Antibody Fv design against a YbaK domain protein

The target is a YbaK/aminoacyl-tRNA synthetase-associated domain-containing protein from the Bacteroidota/Chlorobiota group, possibly represented here by a single domain. Its site combines a largely hydrophobic stretch of strand with neighbouring helices and loops that carry several charged side chains.

Target sequence: MPISEKLQKLLQEEKVKYEILPHPKAYTAQEVAHSLHTSGKQCAKAVIITVDGKYHMAVIPAHHKVNLQKIKDILKAIDIKLAKEDDLRTLFPDSELGAEPAMGNLYNMPVLIAWQLAEKEEIIFNAGSHTECIKMNYKDYEKITKPIVGDISDIPL

The binder is an antibody Fv, with a heavy and a light variable domain. Residues are numbered sequentially along each chain, not by an antibody scheme.

Starting design: VH: EVQLVQSGAEVKKPGESLKISCKGSGYSFGYDMIGWVRQMPGEGLEWLGIIFIGNGYTKYSPSFQGQVTISVDKSINTAYLHWSSLKASDTAMYFCARMEIISSSFGGYYYAFDPWGQGTLVTVSS VL: EIQMTQSPSTLSASVGDRVTITCRASQSIDDDVAWYQQKPGKAPKLLIYKTSTLQSGVPSRFSASGSGTEFTLTISGLQPDDFATYYCQQGHTLIMAFGQGTKVEIK

Computed backbone of the complex, before any changes:
């Protein structure tokens, strides 16, 4: 089953209002940011990490960089690492690289979410491809994914 | 070694303003969340809301939104609970507590409170 | 919002009794429950998290179980120090809630 169908089925079973947003297949971050900027919406991305050998999903603003030390302190972890590209291909076989859906519950991964996203009314993230996004109410996203809210990212220079 | 020390008991009249404090020690600046919990005389515990010490992000219980303000002075690791105009119904014991993140048996995490401040008794009467 | 309904509100018991306190969640919350003990004039004290894991220094006569929507705290062989009020708390979401409390009184 394609990932966008799995995601839509989940949202329909949860009786959640959502919107599928097509956006241009973009090869530059500038083109993607322009599309979302004109709508006034803050995009999220999923960053896969290992915390003491277990995969976790850090959901952060697309223009931020994940801060592993902050997450380590929040979770009182011993060892924390970014997941490798080969791991991502195994964990997300139905997604384009870098377009992994920010729905850790579909992959049995605990979710941490940046406080900047948790304060918004809506959340937007890729639906397995660089040409489709899902938009939904943040309250519904929180109900489904049950994230830990934290200070987990930085604005890069 | 994490400790939360609250400001002393207050006796106030309706209509007065009040700010009570919760000062933390023994924890990293910017990483902790502090929760506020109310206990009315002879009653149970009620969660009021939380604040991130490092950035001031707040989340209120829907039942208490607009009734109090939670704030922080991160330079002194202190969270506050503030009323602009007290009512007699604000008479209660108020606790602060650090939110602790705990591993679930189901592979996720959830929130609990440990440690707690000693409490601040607020009495509002004419 | 996830509500926690706790019963009974008051429980009278004697030293040595086995007592059981029940907490029910308005929706499934896995095992994301913590239990607290509060004595008069004191702050609450965390007893049990993950529905079954005791905090350091908590006597083994305290136990808890449950998942989904039903959770219990059991005190086997009640002692004088155990007369207090007990609260369950869901921490499944950032919008947290306590049960209304169970006062355990001496008979």

All structures and binding outcomes here come from computation, not experiment. Each trial makes one or more substitutions in the template, the best design up to that point, and is compared with it.

Trial 1 changes heavy tyrosine 57 to phenylalanine, and predicted affinity increases. In CDR-H2, the tyrosine lies against target Trp115 and Glu119. Phenylalanine keeps these contacts and also reaches target Ala118. The ring seems to be the useful part of the residue, and without the hydroxyl it may settle a little more easily against this helix. The substitution enters the template.

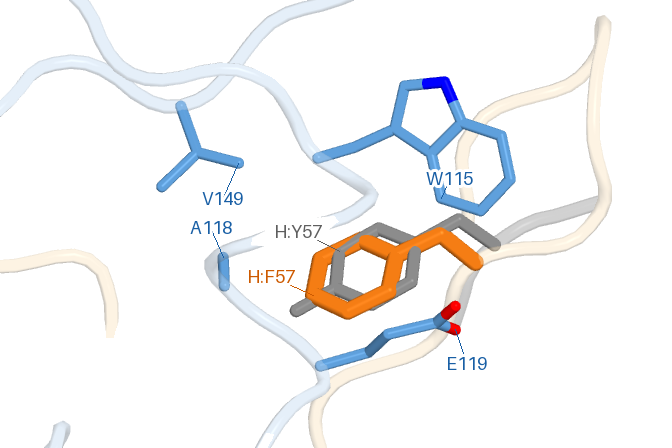
Heavy tyrosine 57 to phenylalanine beside target Trp115, Ala118, Glu119 and Val149, with the old side chain gray, the new one orange and target residues blue. The close-ups each come from a single predicted structure, whose polar contacts are dashed; some don't hold up in repeat predictions, and the text doesn't count them.

In trial 2, light histidine 92 to glycine increases predicted affinity. The histidine, in CDR-L3, rests on target Lys146, which glycine only grazes. The neighbouring light Thr93 now meets that lysine instead. Removing the imidazole may give the loop room or flexibility to bring the threonine into place. Light Gly92 is carried forward.

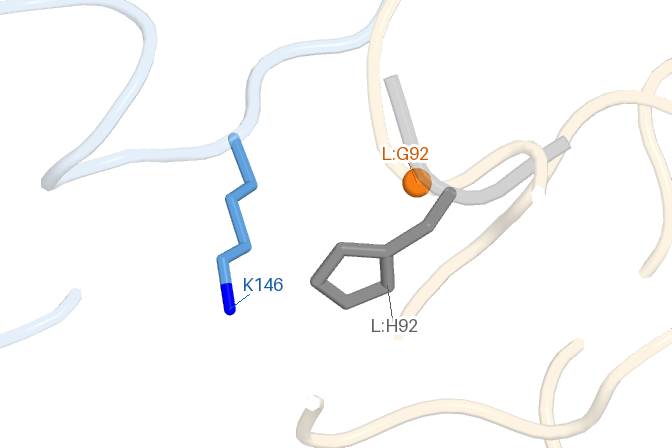
Light histidine 92 to glycine near target Lys146.

Trial 3 takes light methionine 96 to glycine, and predicted affinity decreases sharply. Neither residue has a stable contact with the target, yet light Thr93 loses its contacts with target Glu142 and Lys146. The methionine probably supports the shape of CDR-L3, and glycine could leave a cavity and a looser backbone. The template keeps Met96.

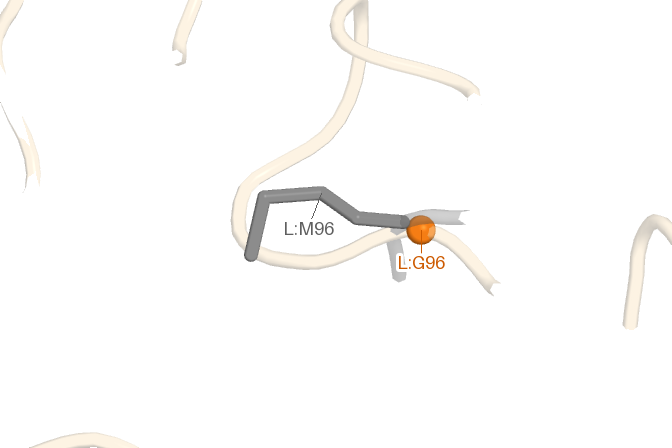
Light methionine 96 to glycine, with no target residue near enough to draw.

Trial 4 combines heavy tyrosine 31 to asparagine with heavy isoleucine 101 to leucine. Predicted affinity decreases. In CDR-H1, Tyr31 covers target Asp73 and Ile74, while the smaller asparagine reaches only Ile74. In CDR-H3, leucine touches target Ile148 as isoleucine does. Further away, heavy Asn55 leaves target Trp115, and heavy Tyr111 loses both its contact with target Ile148 and its hydrogen bond to the backbone of target Val149. These indirect losses may account for the result, but the trial cannot assign them to either substitution. Neither is kept.

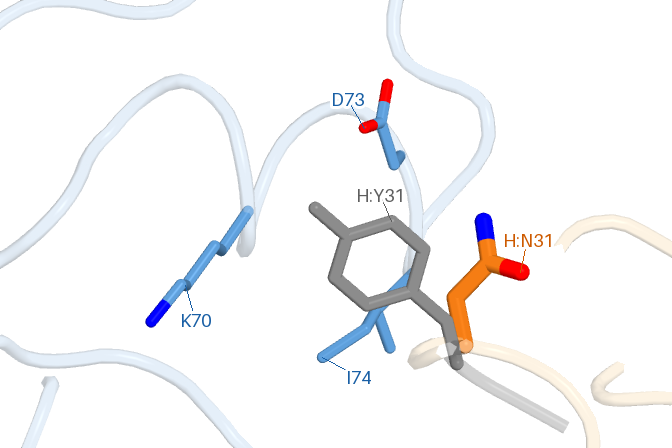
Heavy tyrosine 31 to asparagine beside target Lys70, Asp73 and Ile74.

With light threonine 93 to arginine in trial 5, predicted affinity decreases steeply. The threonine sits against target Glu142 and Lys146, whereas the arginine variant cannot be placed on the target reliably. Arginine might in principle pair with the glutamate, but it is long and would bring positive charge to a patch rich in lysines. Crowding and repulsion are both plausible causes. Thr93 stays.

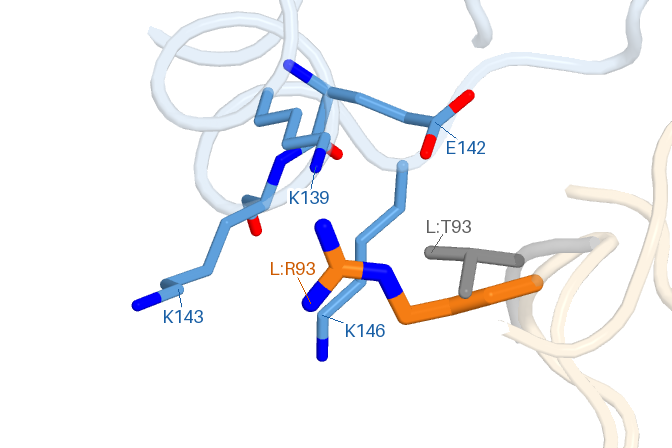
Light threonine 93 to arginine near target Lys139, Glu142, Lys143 and Lys146.

Trial 6 changes heavy phenylalanine 57 to asparagine and heavy tyrosine 111 to threonine, giving a large decrease in predicted affinity. In the template, Phe57 spans target Trp115, Ala118 and Glu119, while Tyr111 in CDR-H3 lies on target Ile148 and hydrogen bonds to the Val149 backbone. The variant has no dependable binding orientation. Small polar residues probably cannot cover the surface these rings do, though the share of each substitution is unknown. The template is unchanged.

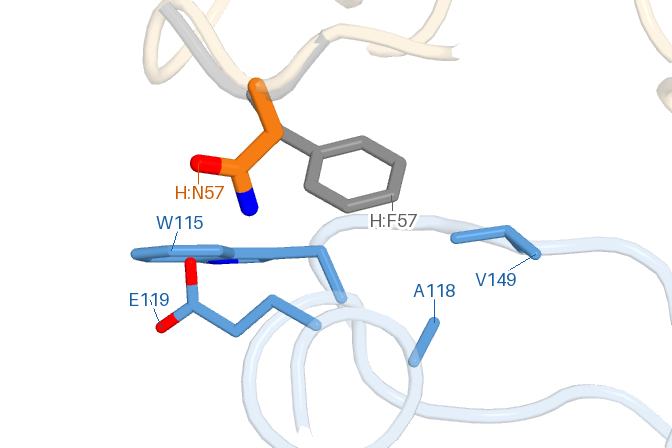
Heavy phenylalanine 57 to asparagine, overlaid on the template's pose, with target Trp115, Ala118, Glu119 and Val149.

Heavy isoleucine 101 to phenylalanine and heavy tyrosine 111 to glutamate make up trial 7. Here predicted affinity decreases greatly. Both original residues touch target Ile148, and the variant's position is too uncertain to read new contacts from. Phenylalanine may be too bulky for the space, and glutamate would put a charge against a hydrophobic surface. Either could be responsible, and both are dropped.

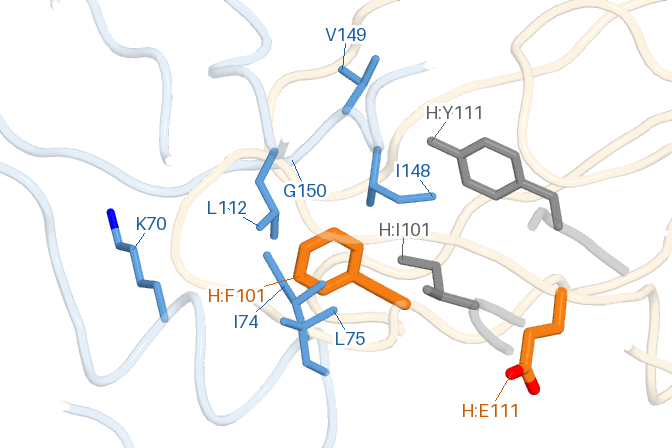
Heavy isoleucine 101 to phenylalanine and tyrosine 111 to glutamate, overlaid on the template's pose, with target Ile74, Leu75, Ile148 and Val149 among the residues drawn.

Trial 8 pairs heavy tyrosine 31 to asparagine with heavy phenylalanine 52 to leucine, and predicted affinity increases. Asn31 gives up target Asp73, keeps Ile74 and forms a hydrogen bond to the backbone of target Asp151. In CDR-H2, the residue at 52 holds on to target Gly150 while trading Val149 for Trp115. A short amide suits bonding to exposed backbone, and leucine offers a flexible hydrophobic shape beside the tryptophan, so either or both may help. Because Asn31 also appears in trial 4, without that hydrogen bond, its effect may depend on its surroundings. Both substitutions join the template.

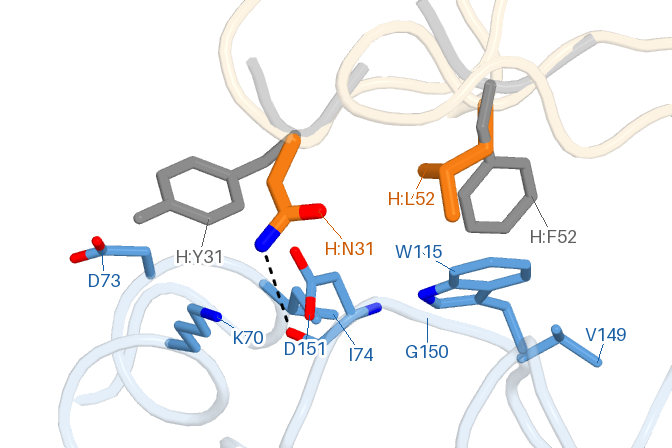
Heavy phenylalanine 52 to leucine and tyrosine 31 to asparagine, with target residues including Ile74, Trp115, Val149, Gly150 and Asp151.

In trial 9, light aspartate 31 to tryptophan leaves predicted affinity about the same. The CDR-L1 aspartate has no consistent target contact, while tryptophan reaches target Lys146. An indole can lie favorably along a lysine, but the gain may be small at the edge of the site, or offset by losing a nearby negative charge. The template retains the aspartate.

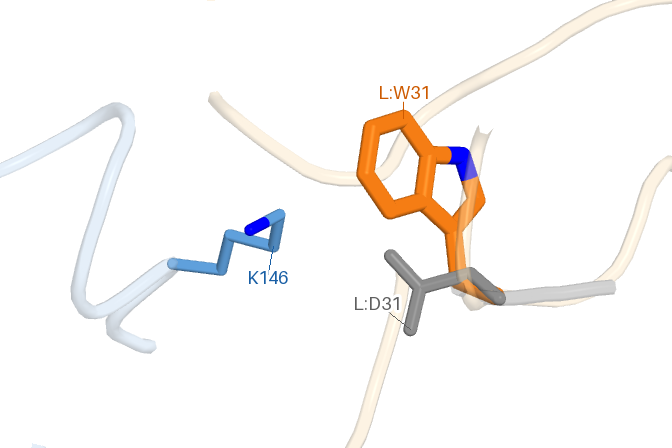
Light aspartate 31 to tryptophan beside target Lys146.

Trial 10 changes heavy tyrosine 111 to serine and light glutamine 27 to leucine. A large decrease in predicted affinity follows, and no trustworthy complex emerges. Light Gln27, in CDR-L1, only brushes target Lys143 in the template, whereas heavy Tyr111 engages both Ile148 and the Val149 backbone. Losing the tyrosine is therefore the likelier cause, although it is not tested alone. Serine has a hydroxyl but lacks the ring's reach and surface. Neither substitution is adopted.

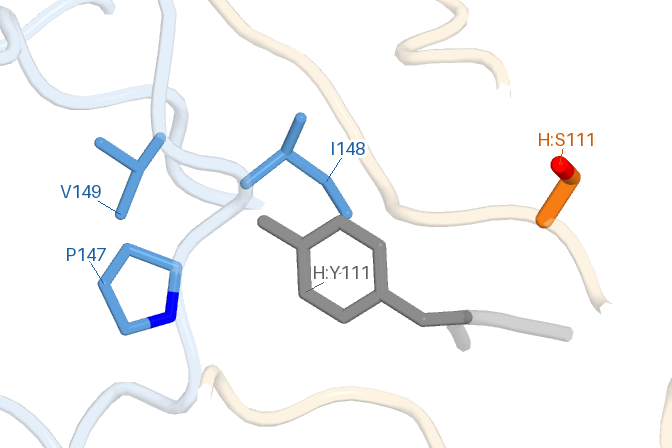
Heavy tyrosine 111 to serine, overlaid on the template's pose, with target Pro147, Ile148 and Val149.

Light leucine 94 to isoleucine, in trial 11, makes little difference to predicted affinity. Both side chains rest on target Val149, suggesting that this CDR-L3 position accepts either branching pattern. Heavy Lys59 gains a hydrogen bond to the backbone of target Ala118, with no evident net benefit. Leu94 remains.

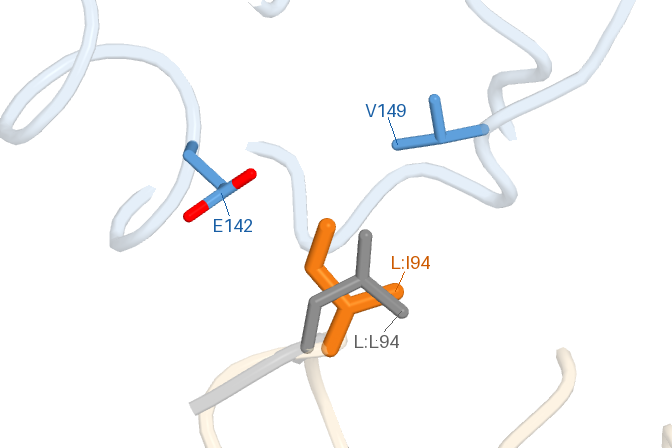
Light leucine 94 to isoleucine near target Glu142 and Val149.

Trial 12 introduces heavy asparagine 55 to aspartate and heavy tyrosine 111 to glutamate, and predicted affinity decreases sharply. In the template, Asn55 in CDR-H2 leans on target Trp115, and Tyr111 sits on the strand. The variant's placement is unreliable. Both substitutions put a carboxylate where a neutral residue meets a nonpolar side chain, and shedding water from those charges is likely to be costly. The template stands.

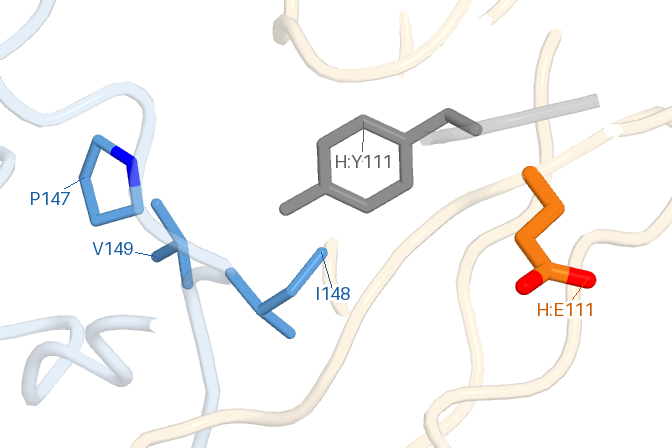
Heavy tyrosine 111 to glutamate, overlaid on the template's pose, with target Pro147, Ile148 and Val149.

For trial 13, light glycine 92 to serine, predicted affinity is essentially unchanged. Serine makes fuller contact with target Lys146 than glycine does, to no clear advantage. Taken with trial 2, this suggests that small size matters more here than glycine's particular flexibility. Gly92 is retained.

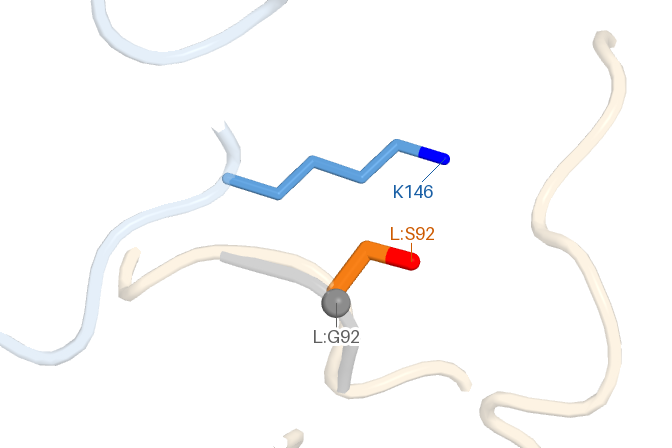
Light glycine 92 to serine beside target Lys146.

Trial 14 changes heavy isoleucine 101 to leucine and light glycine 92 to phenylalanine. Predicted affinity decreases. Leu101 still meets target Ile148, and Phe92 lies against target Lys146, but heavy Leu52 parts from target Trp115 and heavy Tyr111 from Ile148. Heavy Arg98 also moves away from the like charge of target Lys76, which is evidently not enough to compensate. Tyr111 loses Ile148 in both trials containing Leu101, hinting that isoleucine's shape helps seat it. A bulky ring at light 92 may also contribute. The pair is discarded.

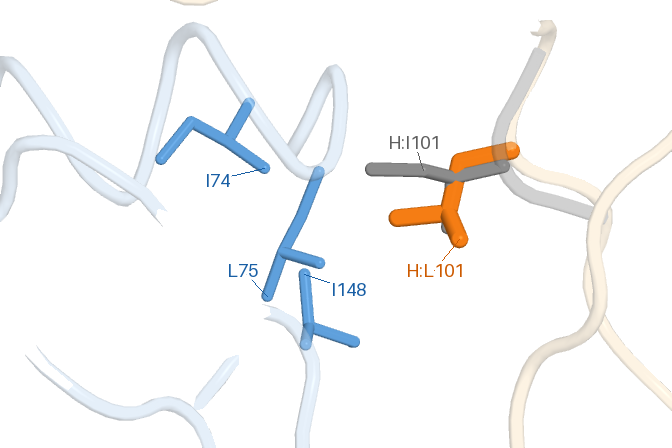
Heavy isoleucine 101 to leucine near target Ile74, Leu75 and Ile148.

In trial 15, heavy asparagine 55 to serine and heavy phenylalanine 57 to tyrosine leave predicted affinity roughly level. Serine keeps the contact with target Trp115, and tyrosine matches phenylalanine on target Trp115, Ala118, Glu119 and Val149. The advantage of phenylalanine in trial 1 may thus depend on context, or serine may offset its loss. The contacts do not distinguish these explanations. The template keeps Asn55 and Phe57.

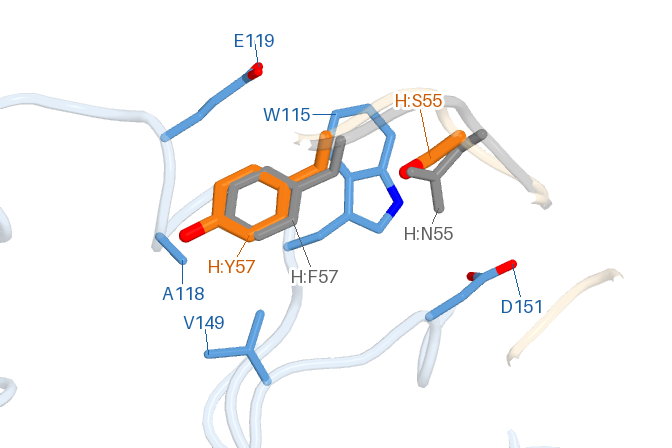
Heavy phenylalanine 57 to tyrosine and asparagine 55 to serine, with target Trp115, Ala118, Glu119, Val149 and Asp151.

Trial 16 takes heavy asparagine 31 to valine and heavy tyrosine 111 to isoleucine, and predicted affinity decreases greatly. The original residues hydrogen bond to the target backbone at Asp151 and Val149 respectively, and touch Ile74 and Ile148. The variant yields no credible binding arrangement. Both new side chains are hydrophobic but cannot form hydrogen bonds, which suggests that nonpolar surface alone is insufficient at one or both positions. Neither is carried forward.

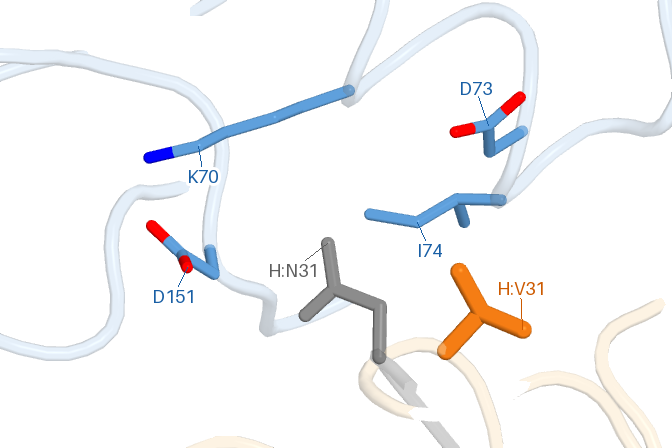
Heavy asparagine 31 to valine, overlaid on the template's pose, with target Lys70, Asp73, Ile74 and Asp151.

The best design overall is the template from trial 8. It carries heavy tyrosine 31 to asparagine, phenylalanine 52 to leucine and tyrosine 57 to phenylalanine, plus light histidine 92 to glycine. Its predicted affinity is far higher than that of the starting design, and its interface is modelled with confidence.

Final design: VH: EVQLVQSGAEVKKPGESLKISCKGSGYSFGNDMIGWVRQMPGEGLEWLGIILIGNGFTKYSPSFQGQVTISVDKSINTAYLHWSSLKASDTAMYFCARMEIISSSFGGYYYAFDPWGQGTLVTVSS VL: EIQMTQSPSTLSASVGDRVTITCRASQSIDDDVAWYQQKPGKAPKLLIYKTSTLQSGVPSRFSASGSGTEFTLTISGLQPDDFATYYCQQGGTLIMAFGQGTKVEIK

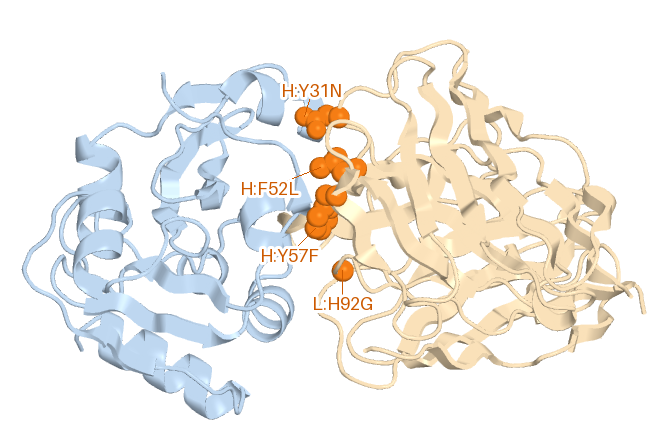
The whole final complex, with the target pale blue, the binder pale orange and side chains that differ from the start as orange spheres.

The predictions favor a binder that covers the strand at target Ile148 to Gly150 with hydrophobic side chains while hydrogen bonding to the target backbone. Heavy Tyr111 does both, and every variant replacing it has much lower predicted affinity, though always alongside another substitution. Heavy Ile101, heavy Met33 and light Leu94 or isoleucine add nonpolar contact with the strand. Heavy Tyr109, never varied, hydrogen bonds to target His56 and touches Leu75, Pro110 and Ile148. Around target Trp115, the favored arrangement is an aromatic ring at heavy 57 and a small neutral polar residue at heavy 55, with heavy Leu52 and Asn31 favored as a pair.

At the rim, the predictions favor a small residue at light 92, threonine at light 93 and a supporting methionine at light 96. The final model has salt bridges from heavy Lys59 to target Glu142, heavy Glu100 to target Lys76, and light Asp30 to target Lys146, whose contributions are untested. The changes to avoid, by these predictions, are replacing heavy Tyr111 or Ile101, putting carboxylates against the hydrophobic surface, placing arginine at light 93 and removing the side chain at light 96.